The starting design is an antibody Fv that sits against a largely helical surface of its target, the organic hydroperoxide resistance transcriptional regulator from Pseudomonadota. All structures and binding outcomes here are computed, not measured.

Target sequence: MKLDNFLCFAIYSANHAFTRVYKPLLDELDLTYPQYLVMVALWEKDDQTVGSLGEKLFLESSTLTPMLKRLEAMGYILRTRDKADERQVRVRLTETGRALREKASRVPIGIADATGMEPAEVARLKREIAALRASLLR

Starting design: VH: QVQLVQSGAEVKKPGASVKVSCKGSGYTFTLYAIHWVRQAPGQRLEWIGEIFAYDGYTRYNQKFKGRVTLTVDISASTAYMELSSLRSEDTAVYYCARGVAGAYAFGIWGQGTLVTVSS VL: DVVMTQSPLSLPVTPGEPASISCRSSQSDLAFFGDDNLNWYLQKPGQSPQLLIYGVSNRLSGVPDRFSGSGSGTDFTLKISRVEAEDVGVYYCMQLLSSTLTFGQGTKVEIK

The two are predicted to dock like this:
């Protein structure tokens, strides 16, 4: 048996390679990768519940809450009680959190440069990986 | 009130340079990039580049790379665009703009600066 | 080259009638950037551009709800449900494509 023949190892090692590329880009923002993903989700759609964010990120509330508290302490978000359902917490961007999106635009550019792939090739690869994930989660 | 106020109109000869200023007020200048966009008479809007005031990070439209320089003076809350080796086709209104809603969504624009290049 | 193509380039309209403007990009950046960053601007005669819609479908605060945006990938649409006299001007789409912000040619909307 050879590691290079394992599909699971190909995905595993590619993820590690992505981690190495992301780290210097995200260090400039003082964000971890999970914190970056939280910000991306809010830039796409502001004013979400903690539950909605957890669903989008495949994260449990117990994992997400410390990240949100840290992002709030950094001044990027505000957490408030939902007026319609006081059992829920809503998350909204601050002015500083909204503005961070412009500085963060360097991240996807750096990732694109690092892969050296054309957009059509990336799109094909994403579809194939998504199909595999769907098969594995049945 | 968030504003971008630009310097006045310029008339230049071919081969010269022009430097347009854009003063921001009513917001924390270092939180945002300033974008530069031009519009030649009867033509579409054309993005020139951006500069992020905090650290001077720049990106340029490849069409202008080598002829355009973006700078900031943080203490004056002012961004500058310098365009060199001017040609008649550089005659345009030059705008500065700032994003809102955390994106390349230019919700705040300067009043525009007409640069005329004629011999 | 990366281009944004608008259709139509001239759109005479009757007040109270709907209007629709199409914007098509030569390529999609969804593969790397994970979102559609398509924005719509209106430039009224003698004025700087003003933002109407950002992120395909988000109306900027203060923009009337008769304006709506939709689309994905390479094809996007701005709709005005009932055109008013104040809506005259040139409409531009803009998107981040291959790390460059690119505007469409513009669509001139005028009352006939």
């Amino acid at each position: 048996m050879k590691l290079d023949n394992f599909l699971c190892f190909a995905i595993y090692s590619a993820n590690h390679a992505f981690t190495r590329v992301y780290k210097p880009l995200l260090d400039e923002l003082d964000l971890t990768y999970p914190q970056y993903l939280v910000m991306v989700a809010l830039w796409e759609k502001d004013d979400q519940t903690v539950g909605s964010l957890g669903e989008k990120l495949f994260l449990e509330s117990s994992t997400l809450t410390p990240m949100l508290k840290r992002l709030e302490a950094m001044g990027y978000i505000l957490r408030t009680r939902d007026k319609a359902d006081e059992r829920q917490v809503r998350v909204r961007l601050t002015e500083t959190g909204r503005a961070l999106r412009e500085k963060a635009s360097r991240v996807p550019i750096g990732i694109a440069d690092a892969t050296g792939m054309e957009p059509a090739e990336v799109a094909r690869l994403k579809r194939e990986i998504a199909a595999l994930r769907a098969s594995l989660l049945r | 009130q968030v504003q971008l106020v630009q310097s006045g109109a310029e008339v230049k000869k071919p081969g010269a340079s022009v430097k347009v200023s854009c003063k921001g007020s009513g917001y924390t200048f270092t939180l945002y990039a300033i974008h530069w966009v031009r519009q030649a008479p009867g033509q579409r809007l054309e993005w020139i580049g951006e500069i992020f005031a905090y650290d001077g990070y720049t990106r340029y439209n490849q069409k202008f790379k080598g002829r355009v320089t973006l700078t900031v003076d943080i203490s004056a809350s002012t961004a500058y665009m310098e365009l060199s080796s001017l040609r008649s086709e550089d005659t345009a209104v030059y705008y500065c703009a700032r994003g809102v809603a955390g994106a390349y969504a230019f919700g705040i624009w300067g009043q525009g600066t007409l640069v005329t290049v004629s011999s | 080259d990366v281009v944004m193509t608008q259709s139509p380039l001239s759109l005479p309209v009757t007040p109270g009638e709907p209007a629709s403007i199409s914007c098509r990009s030569s390529q999609s950046d969804l593969a790397f950037f994970g979102d559609d960053n398509l924005n719509w601007y209106l430039q009224k005669p003698g004025q700087s551009p003003q933002l109407l819609i950002y992120g395909v479908s988000n109306r900027l605060s203060g923009v009337p709800d008769r304006f709506s945006g939709s689309g994905s990938g390479t094809d996007f649409t701005l709709k005005i449900s009932r055109v008013e006299a104040e809506d005259v001007g040139v409409y531009y789409c803009m998107q981040l494509l291959s790390s460059t912000l690119t505007f469409g040619q513009g669509t001139k909307v005028e009352i006939k």

Numbering is sequential along each chain. The heavy chain faces a charged stretch of the target, from Glu95 to Arg106. The light chain's CDR-L1 loop covers a more hydrophobic target patch that includes Pro108, Ile109, Ala112 and Val122. Each design is built on and compared with the baseline, meaning the best design so far.

## Design 1: Polar residues in CDR-H1 and CDR-L1

Heavy-chain Leu31Ser + light-chain Ala31Asp greatly reduces predicted binding. The leucine rests against target Thr96 and Ala99, while the alanine meets target Val122. Serine offers less nonpolar surface and aspartate brings charge beside a hydrophobic residue, either of which could explain why the variant has no reliable pose. The baseline stays.

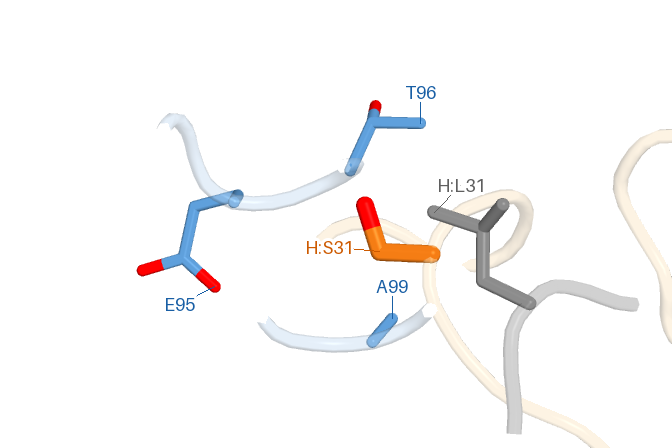
Heavy-chain Leu31Ser near target Glu95, Thr96 and Ala99, with the old side chain gray, the new one orange and the target blue. Throughout, dashed lines are the polar contacts of just the one model drawn; some don't hold up in repeat predictions, and the text doesn't count them.

## Design 2: A hydroxyl and a larger ring

With heavy-chain Gly99Ser + light-chain Phe32Trp, predicted binding is improved. The CDR-H3 glycine only grazes target Glu102, whereas serine hydrogen-bonds to it, as heavy-chain His35 now does too. The tryptophan keeps phenylalanine's contacts with target Ala112, Thr115 and Val122, and its larger ring reaches Ile111. Either mutation may contribute, and both enter the baseline.

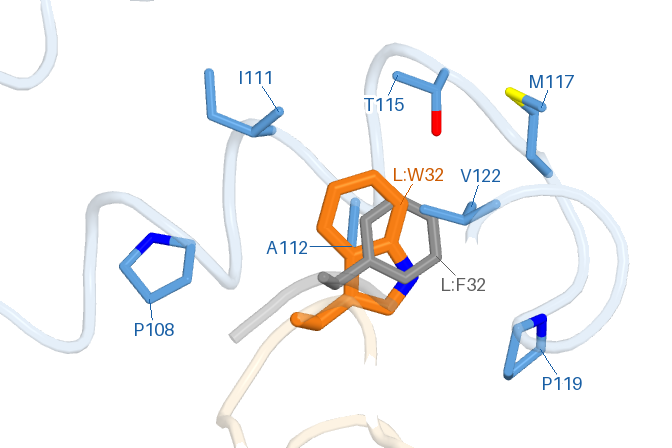
Light-chain Phe32Trp among target Ile111, Ala112, Thr115 and Val122.

## Design 3: Across the heavy-chain loops

The predicted effect of heavy-chain Leu31Tyr + Tyr57Thr + Ser99Lys is strongly negative. Threonine removes the ring lying against target Arg106. Lysine complements target Glu102 in charge but may be too long for serine's place, and tyrosine may crowd target Glu95 and Thr96. Without a dependable pose these remain guesses, and the baseline holds.

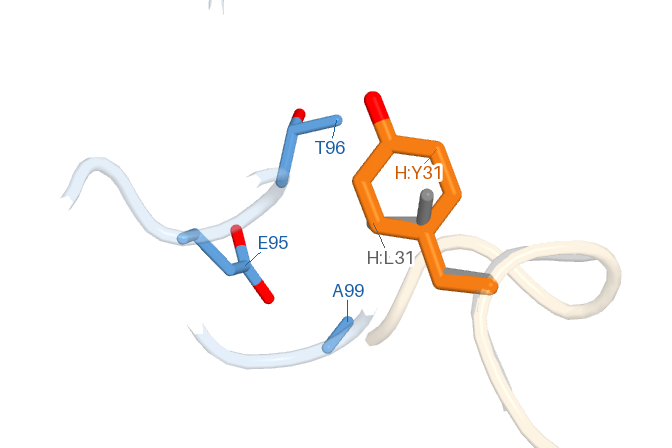
Heavy-chain Leu31Tyr, overlaid on the baseline pose, near target Glu95, Thr96 and Ala99.

## Design 4: Replacing tyrosines

Predicted binding falls sharply with heavy-chain Tyr32Gln + Tyr57Met. In the baseline, heavy-chain Tyr32 hydrogen-bonds to target Glu95 and touches Ala99, while heavy-chain Tyr57 supports target Arg106. Flexible side chains may substitute poorly for flat, rigid rings, though the variant's contacts are uncertain. Neither mutation is kept.

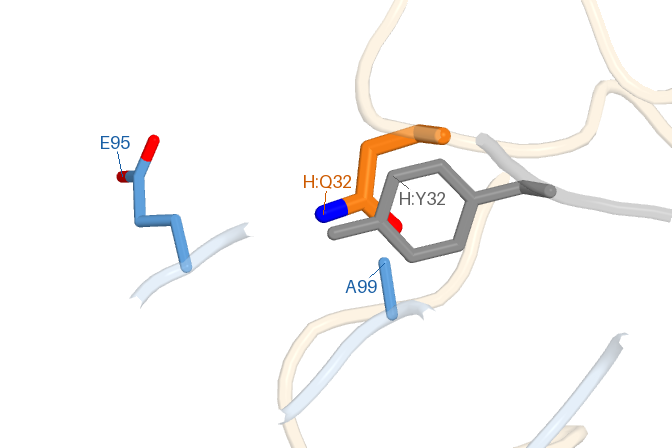
Heavy-chain Tyr32Gln beside target Glu95 and Ala99.

## Design 5: Similar chemistry, different shape

Heavy-chain Arg59Lys + light-chain Phe33Ile has a large negative predicted effect. Both original residues contact target Ile109, and the phenylalanine also meets target Pro108. Charge and hydrophobic character are preserved, yet no convincing pose emerges, which suggests that shape matters here. The baseline is retained.

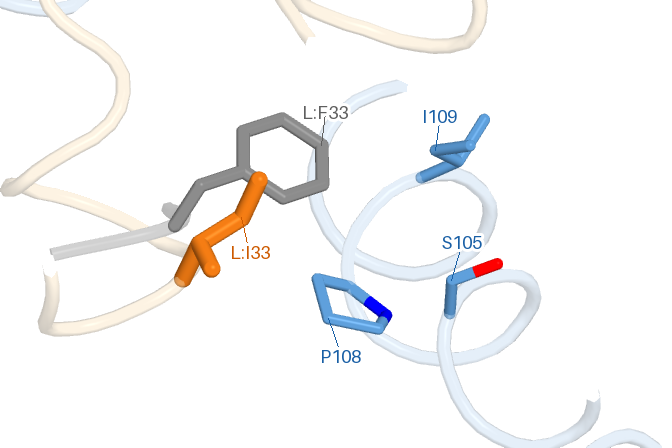
Light-chain Phe33Ile near target Ser105, Pro108 and Ile109.

## Design 6: Exchanging aromatics

For heavy-chain Tyr32Arg + Phe52Trp + light-chain Leu30Tyr, predicted binding is much reduced. Arginine could pair with target Glu95 but gives up the ring against Ala99. Tryptophan may be too bulky where phenylalanine meets target Lys103, and the light-chain leucine only skims target Lys126. The variant cannot be placed reliably, so the cause stays open and the mutations are dropped.

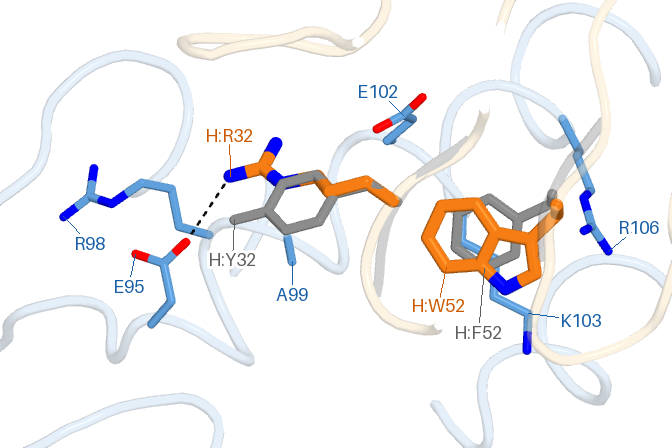
Heavy-chain Phe52Trp and Tyr32Arg with target Glu95, Ala99, Glu102 and Lys103.

## Design 7: An acid and a reversion

Heavy-chain Leu31Asp + Ser99Gly lowers predicted binding steeply. Aspartate puts negative charge where leucine touches target Glu95, and glycine removes the hydroxyl bonded to target Glu102. Repulsion and a missing hydrogen bond are plausible causes, although there is no trustworthy pose to check. The baseline stands.

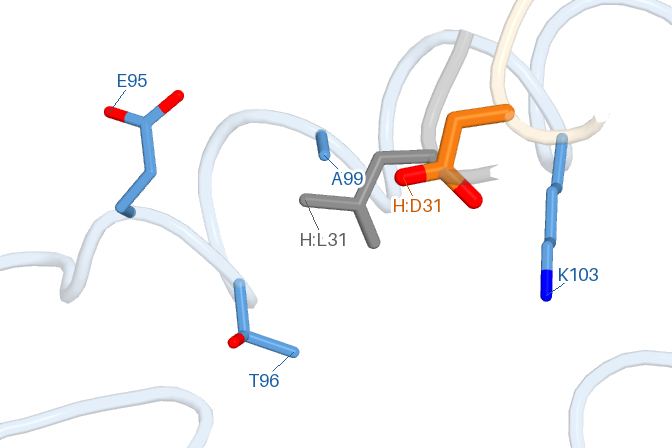
Heavy-chain Leu31Asp near target Glu95, Thr96, Ala99 and Lys103.

## Design 8: Around target Glu102

The predicted effect is strongly negative for heavy-chain Glu50Asp + Phe52Met + Gly102Ala. The glutamate lies near the like-charged target Glu102, and aspartate keeps that charge. Methionine removes the ring against target Lys103, while alanine adds a methyl where the glycine backbone hydrogen-bonds to target Arg101. Lost packing or crowding may be responsible, but the new arrangement is unresolved. Nothing carries forward.

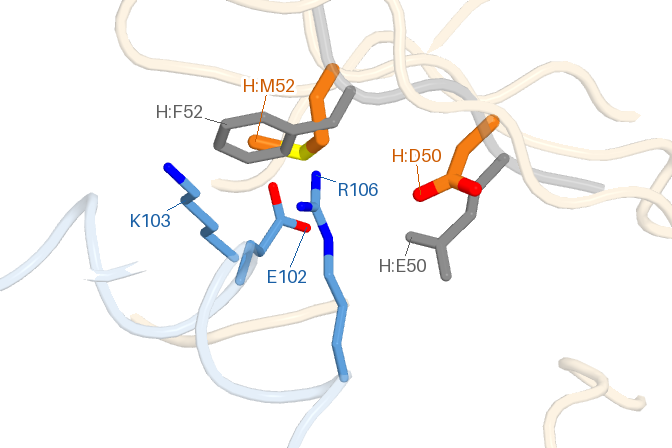
Heavy-chain Phe52Met and Glu50Asp with target Glu102, Lys103 and Arg106.

## Design 9: Swapping polar side chains

Predicted binding is greatly reduced by heavy-chain His35Tyr + Asp55Gln. The histidine hydrogen-bonds to target Glu102, a geometry that the longer tyrosine may not match. Neutral glutamine cannot reproduce aspartate's salt bridge with target Arg106. The variant finds no clear pose and is set aside.

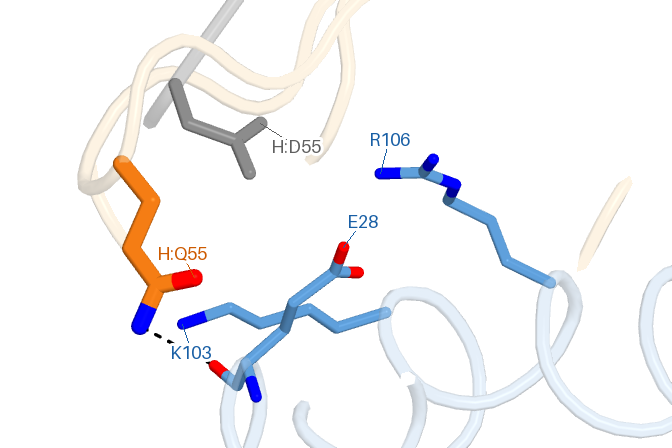
Heavy-chain Asp55Gln near target Glu28, Lys103 and Arg106.

## Design 10: Small side chains

Heavy-chain Asp55Ser + Ser99Thr + light-chain Ser28Pro gives a sharply negative predicted effect. Again the acid facing target Arg106 is removed. Threonine keeps a hydroxyl for target Glu102 but adds a branch, and proline could reshape CDR-L1 where serine brushes target Pro119. With the pose uncertain, these effects cannot be separated, and the baseline remains.

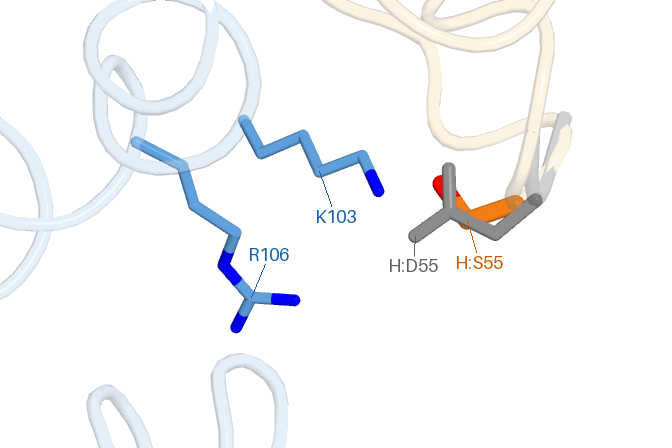
Heavy-chain Asp55Ser beside target Lys103 and Arg106.

## Design 11: CDR-H2, CDR-H3 and CDR-L1

With heavy-chain Tyr54Asp + Ala103Pro + light-chain Asp29Phe, predicted binding is greatly improved. All three original residues make only glancing contact. Now the aspartate forms a salt bridge with target Lys103, the proline nestles against target Arg101 and Glu102, and the phenylalanine covers target Ile109. Light-chain Phe33 shifts from target Ile109 to Ile111.

Charge and hydrophobicity both appear better matched, and proline may also stiffen CDR-H3. No mutation can be credited alone, and all three join the baseline.

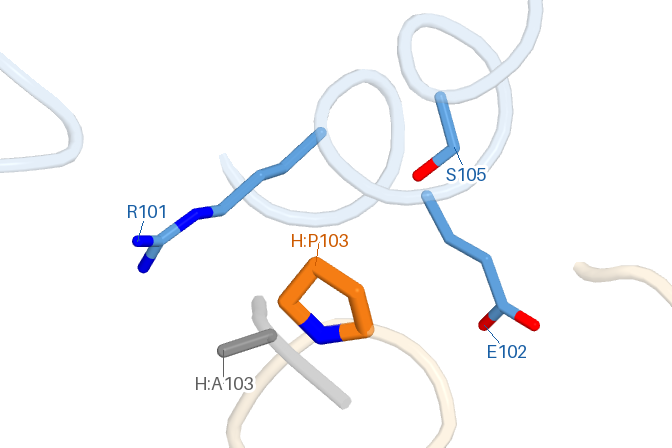
Heavy-chain Ala103Pro with target Arg101, Glu102 and Ser105.

## Design 12: Moving negative charge

Heavy-chain Asp54Tyr + Pro103Asp + light-chain Trp32Glu cuts predicted binding severely. In the current baseline, the tryptophan lies among target Phe18, Met117 and Val122 and hydrogen-bonds to Thr115, a setting probably ill suited to glutamate. The heavy-chain mutations remove a salt bridge to target Lys103 and put an acid near target Glu102. No credible pose results, and the baseline is kept.

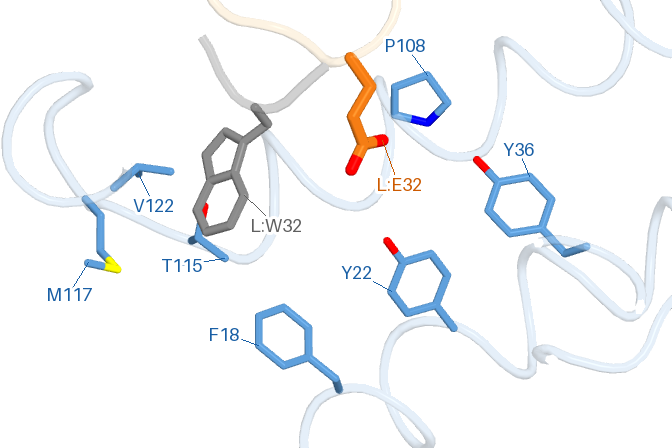
Light-chain Trp32Glu, overlaid on the baseline pose, among target Phe18, Thr115, Met117 and Val122.

## Design 13: The CDR-L1 phenylalanines

Predicted binding is reduced with light-chain Phe29Ile + Phe33Lys. Isoleucine makes no lasting contact where phenylalanine covers target Ile109. Lysine gives up target Pro108 and Ile111 and merely grazes Lys126, while light-chain Trp32 loses target Met117. Thinner coverage of the hydrophobic patch is the likely cost, and both mutations are discarded.

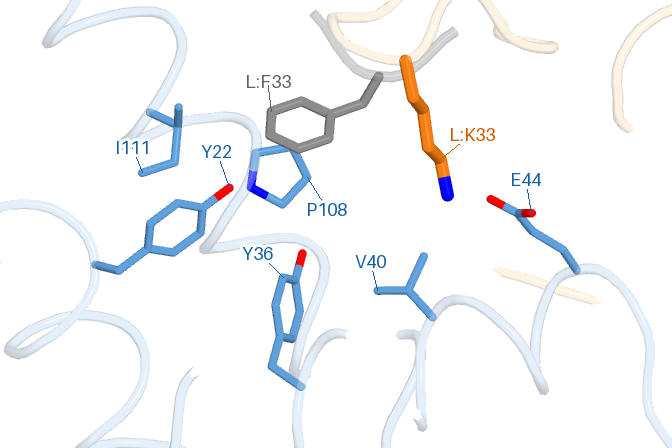
Light-chain Phe33Lys with target Tyr22, Tyr36, Pro108 and Ile111.

## Design 14: From rings to small polar groups

The predicted effect of heavy-chain Tyr57Asp + light-chain Trp32Ser is negative. The new aspartate forms a salt bridge with target Arg106, but heavy-chain Asp55 loses its own. The aspartate also sits near the acidic target Glu28, and heavy-chain Arg59 approaches the basic target Arg106.

Serine keeps target Val122 and makes a backbone hydrogen bond to Lys126, but loses Phe18, Thr115 and Met117. The like charges and lost packing seem to outweigh the gains, which include a salt bridge from light-chain Asp35 to target Arg101. The baseline holds.

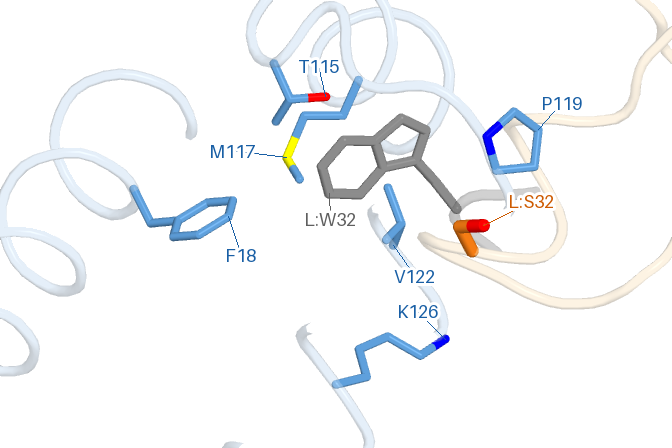
Light-chain Trp32Ser among target Phe18, Thr115, Met117, Val122 and Lys126.

## Design 15: From acids to amides

Heavy-chain Asp54Asn + Asp55Gln strongly reduces predicted binding. Both aspartates form salt bridges with target Lys103, and the second also reaches Arg106. Asparagine holds no stable contact, glutamine offers only a hydrogen bond to target Lys103, and light-chain Trp32 loses target Met117. Polarity alone seems a poor substitute for charge here, and the baseline keeps its acids.

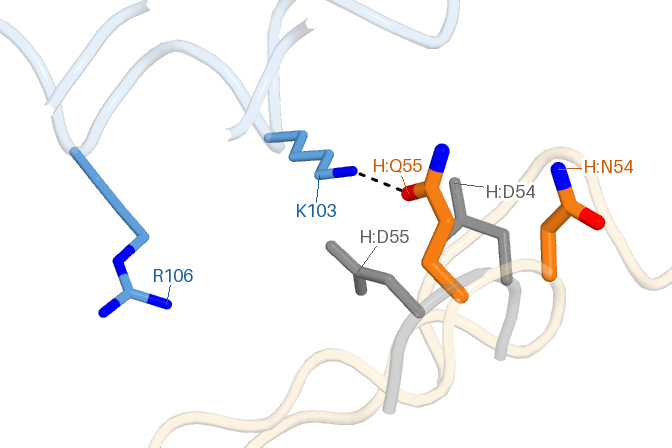
Heavy-chain Asp54Asn and Asp55Gln beside target Lys103 and Arg106.

## What the predictions favor

Design 11 is the best overall, carrying heavy-chain Tyr54Asp + Gly99Ser + Ala103Pro and light-chain Asp29Phe + Phe32Trp. Its predicted binding is greatly improved over the start, with moderate confidence in the modelled interface.

Final design: VH: QVQLVQSGAEVKKPGASVKVSCKGSGYTFTLYAIHWVRQAPGQRLEWIGEIFADDGYTRYNQKFKGRVTLTVDISASTAYMELSSLRSEDTAVYYCARSVAGPYAFGIWGQGTLVTVSS VL: DVVMTQSPLSLPVTPGEPASISCRSSQSFLAWFGDDNLNWYLQKPGQSPQLLIYGVSNRLSGVPDRFSGSGSGTDFTLKISRVEAEDVGVYYCMQLLSSTLTFGQGTKVEIK

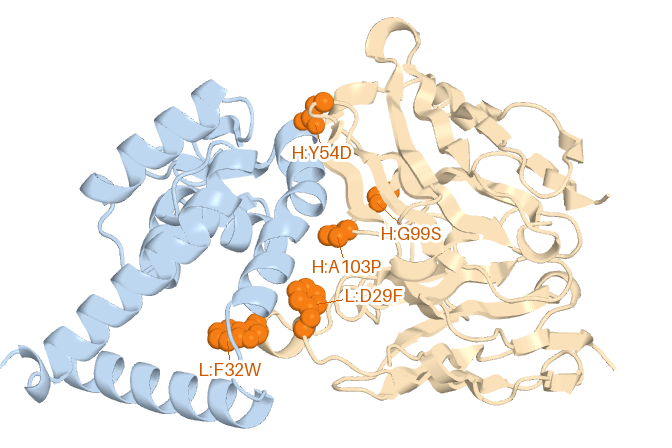
The final complex, with the target pale blue, the binder pale orange and side chains that differ from the start as orange spheres.

Along the target's charged helix, the predictions favor acids at heavy-chain 54 and 55, facing target Lys103 and Arg106, flanked by aromatic rings at heavy-chain 52 and 57. Target Glu102 suits compact hydrogen-bond donors, heavy-chain His35 and Ser99, with heavy-chain Pro103 and Tyr104 alongside. Heavy-chain Leu31 and Tyr32 cover the end near target Glu95.

On the hydrophobic patch, they favor large aromatics: light-chain Phe29 on target Ile109, light-chain Phe33 on target Pro108 and Ile111, and light-chain Trp32 among target Phe18, Met117 and Val122.

Because every design combines mutations, these preferences are inferences. They argue against neutralizing the CDR-H2 aspartates, placing acids near target Glu28 or Glu95, and trading interface rings for small or charged side chains.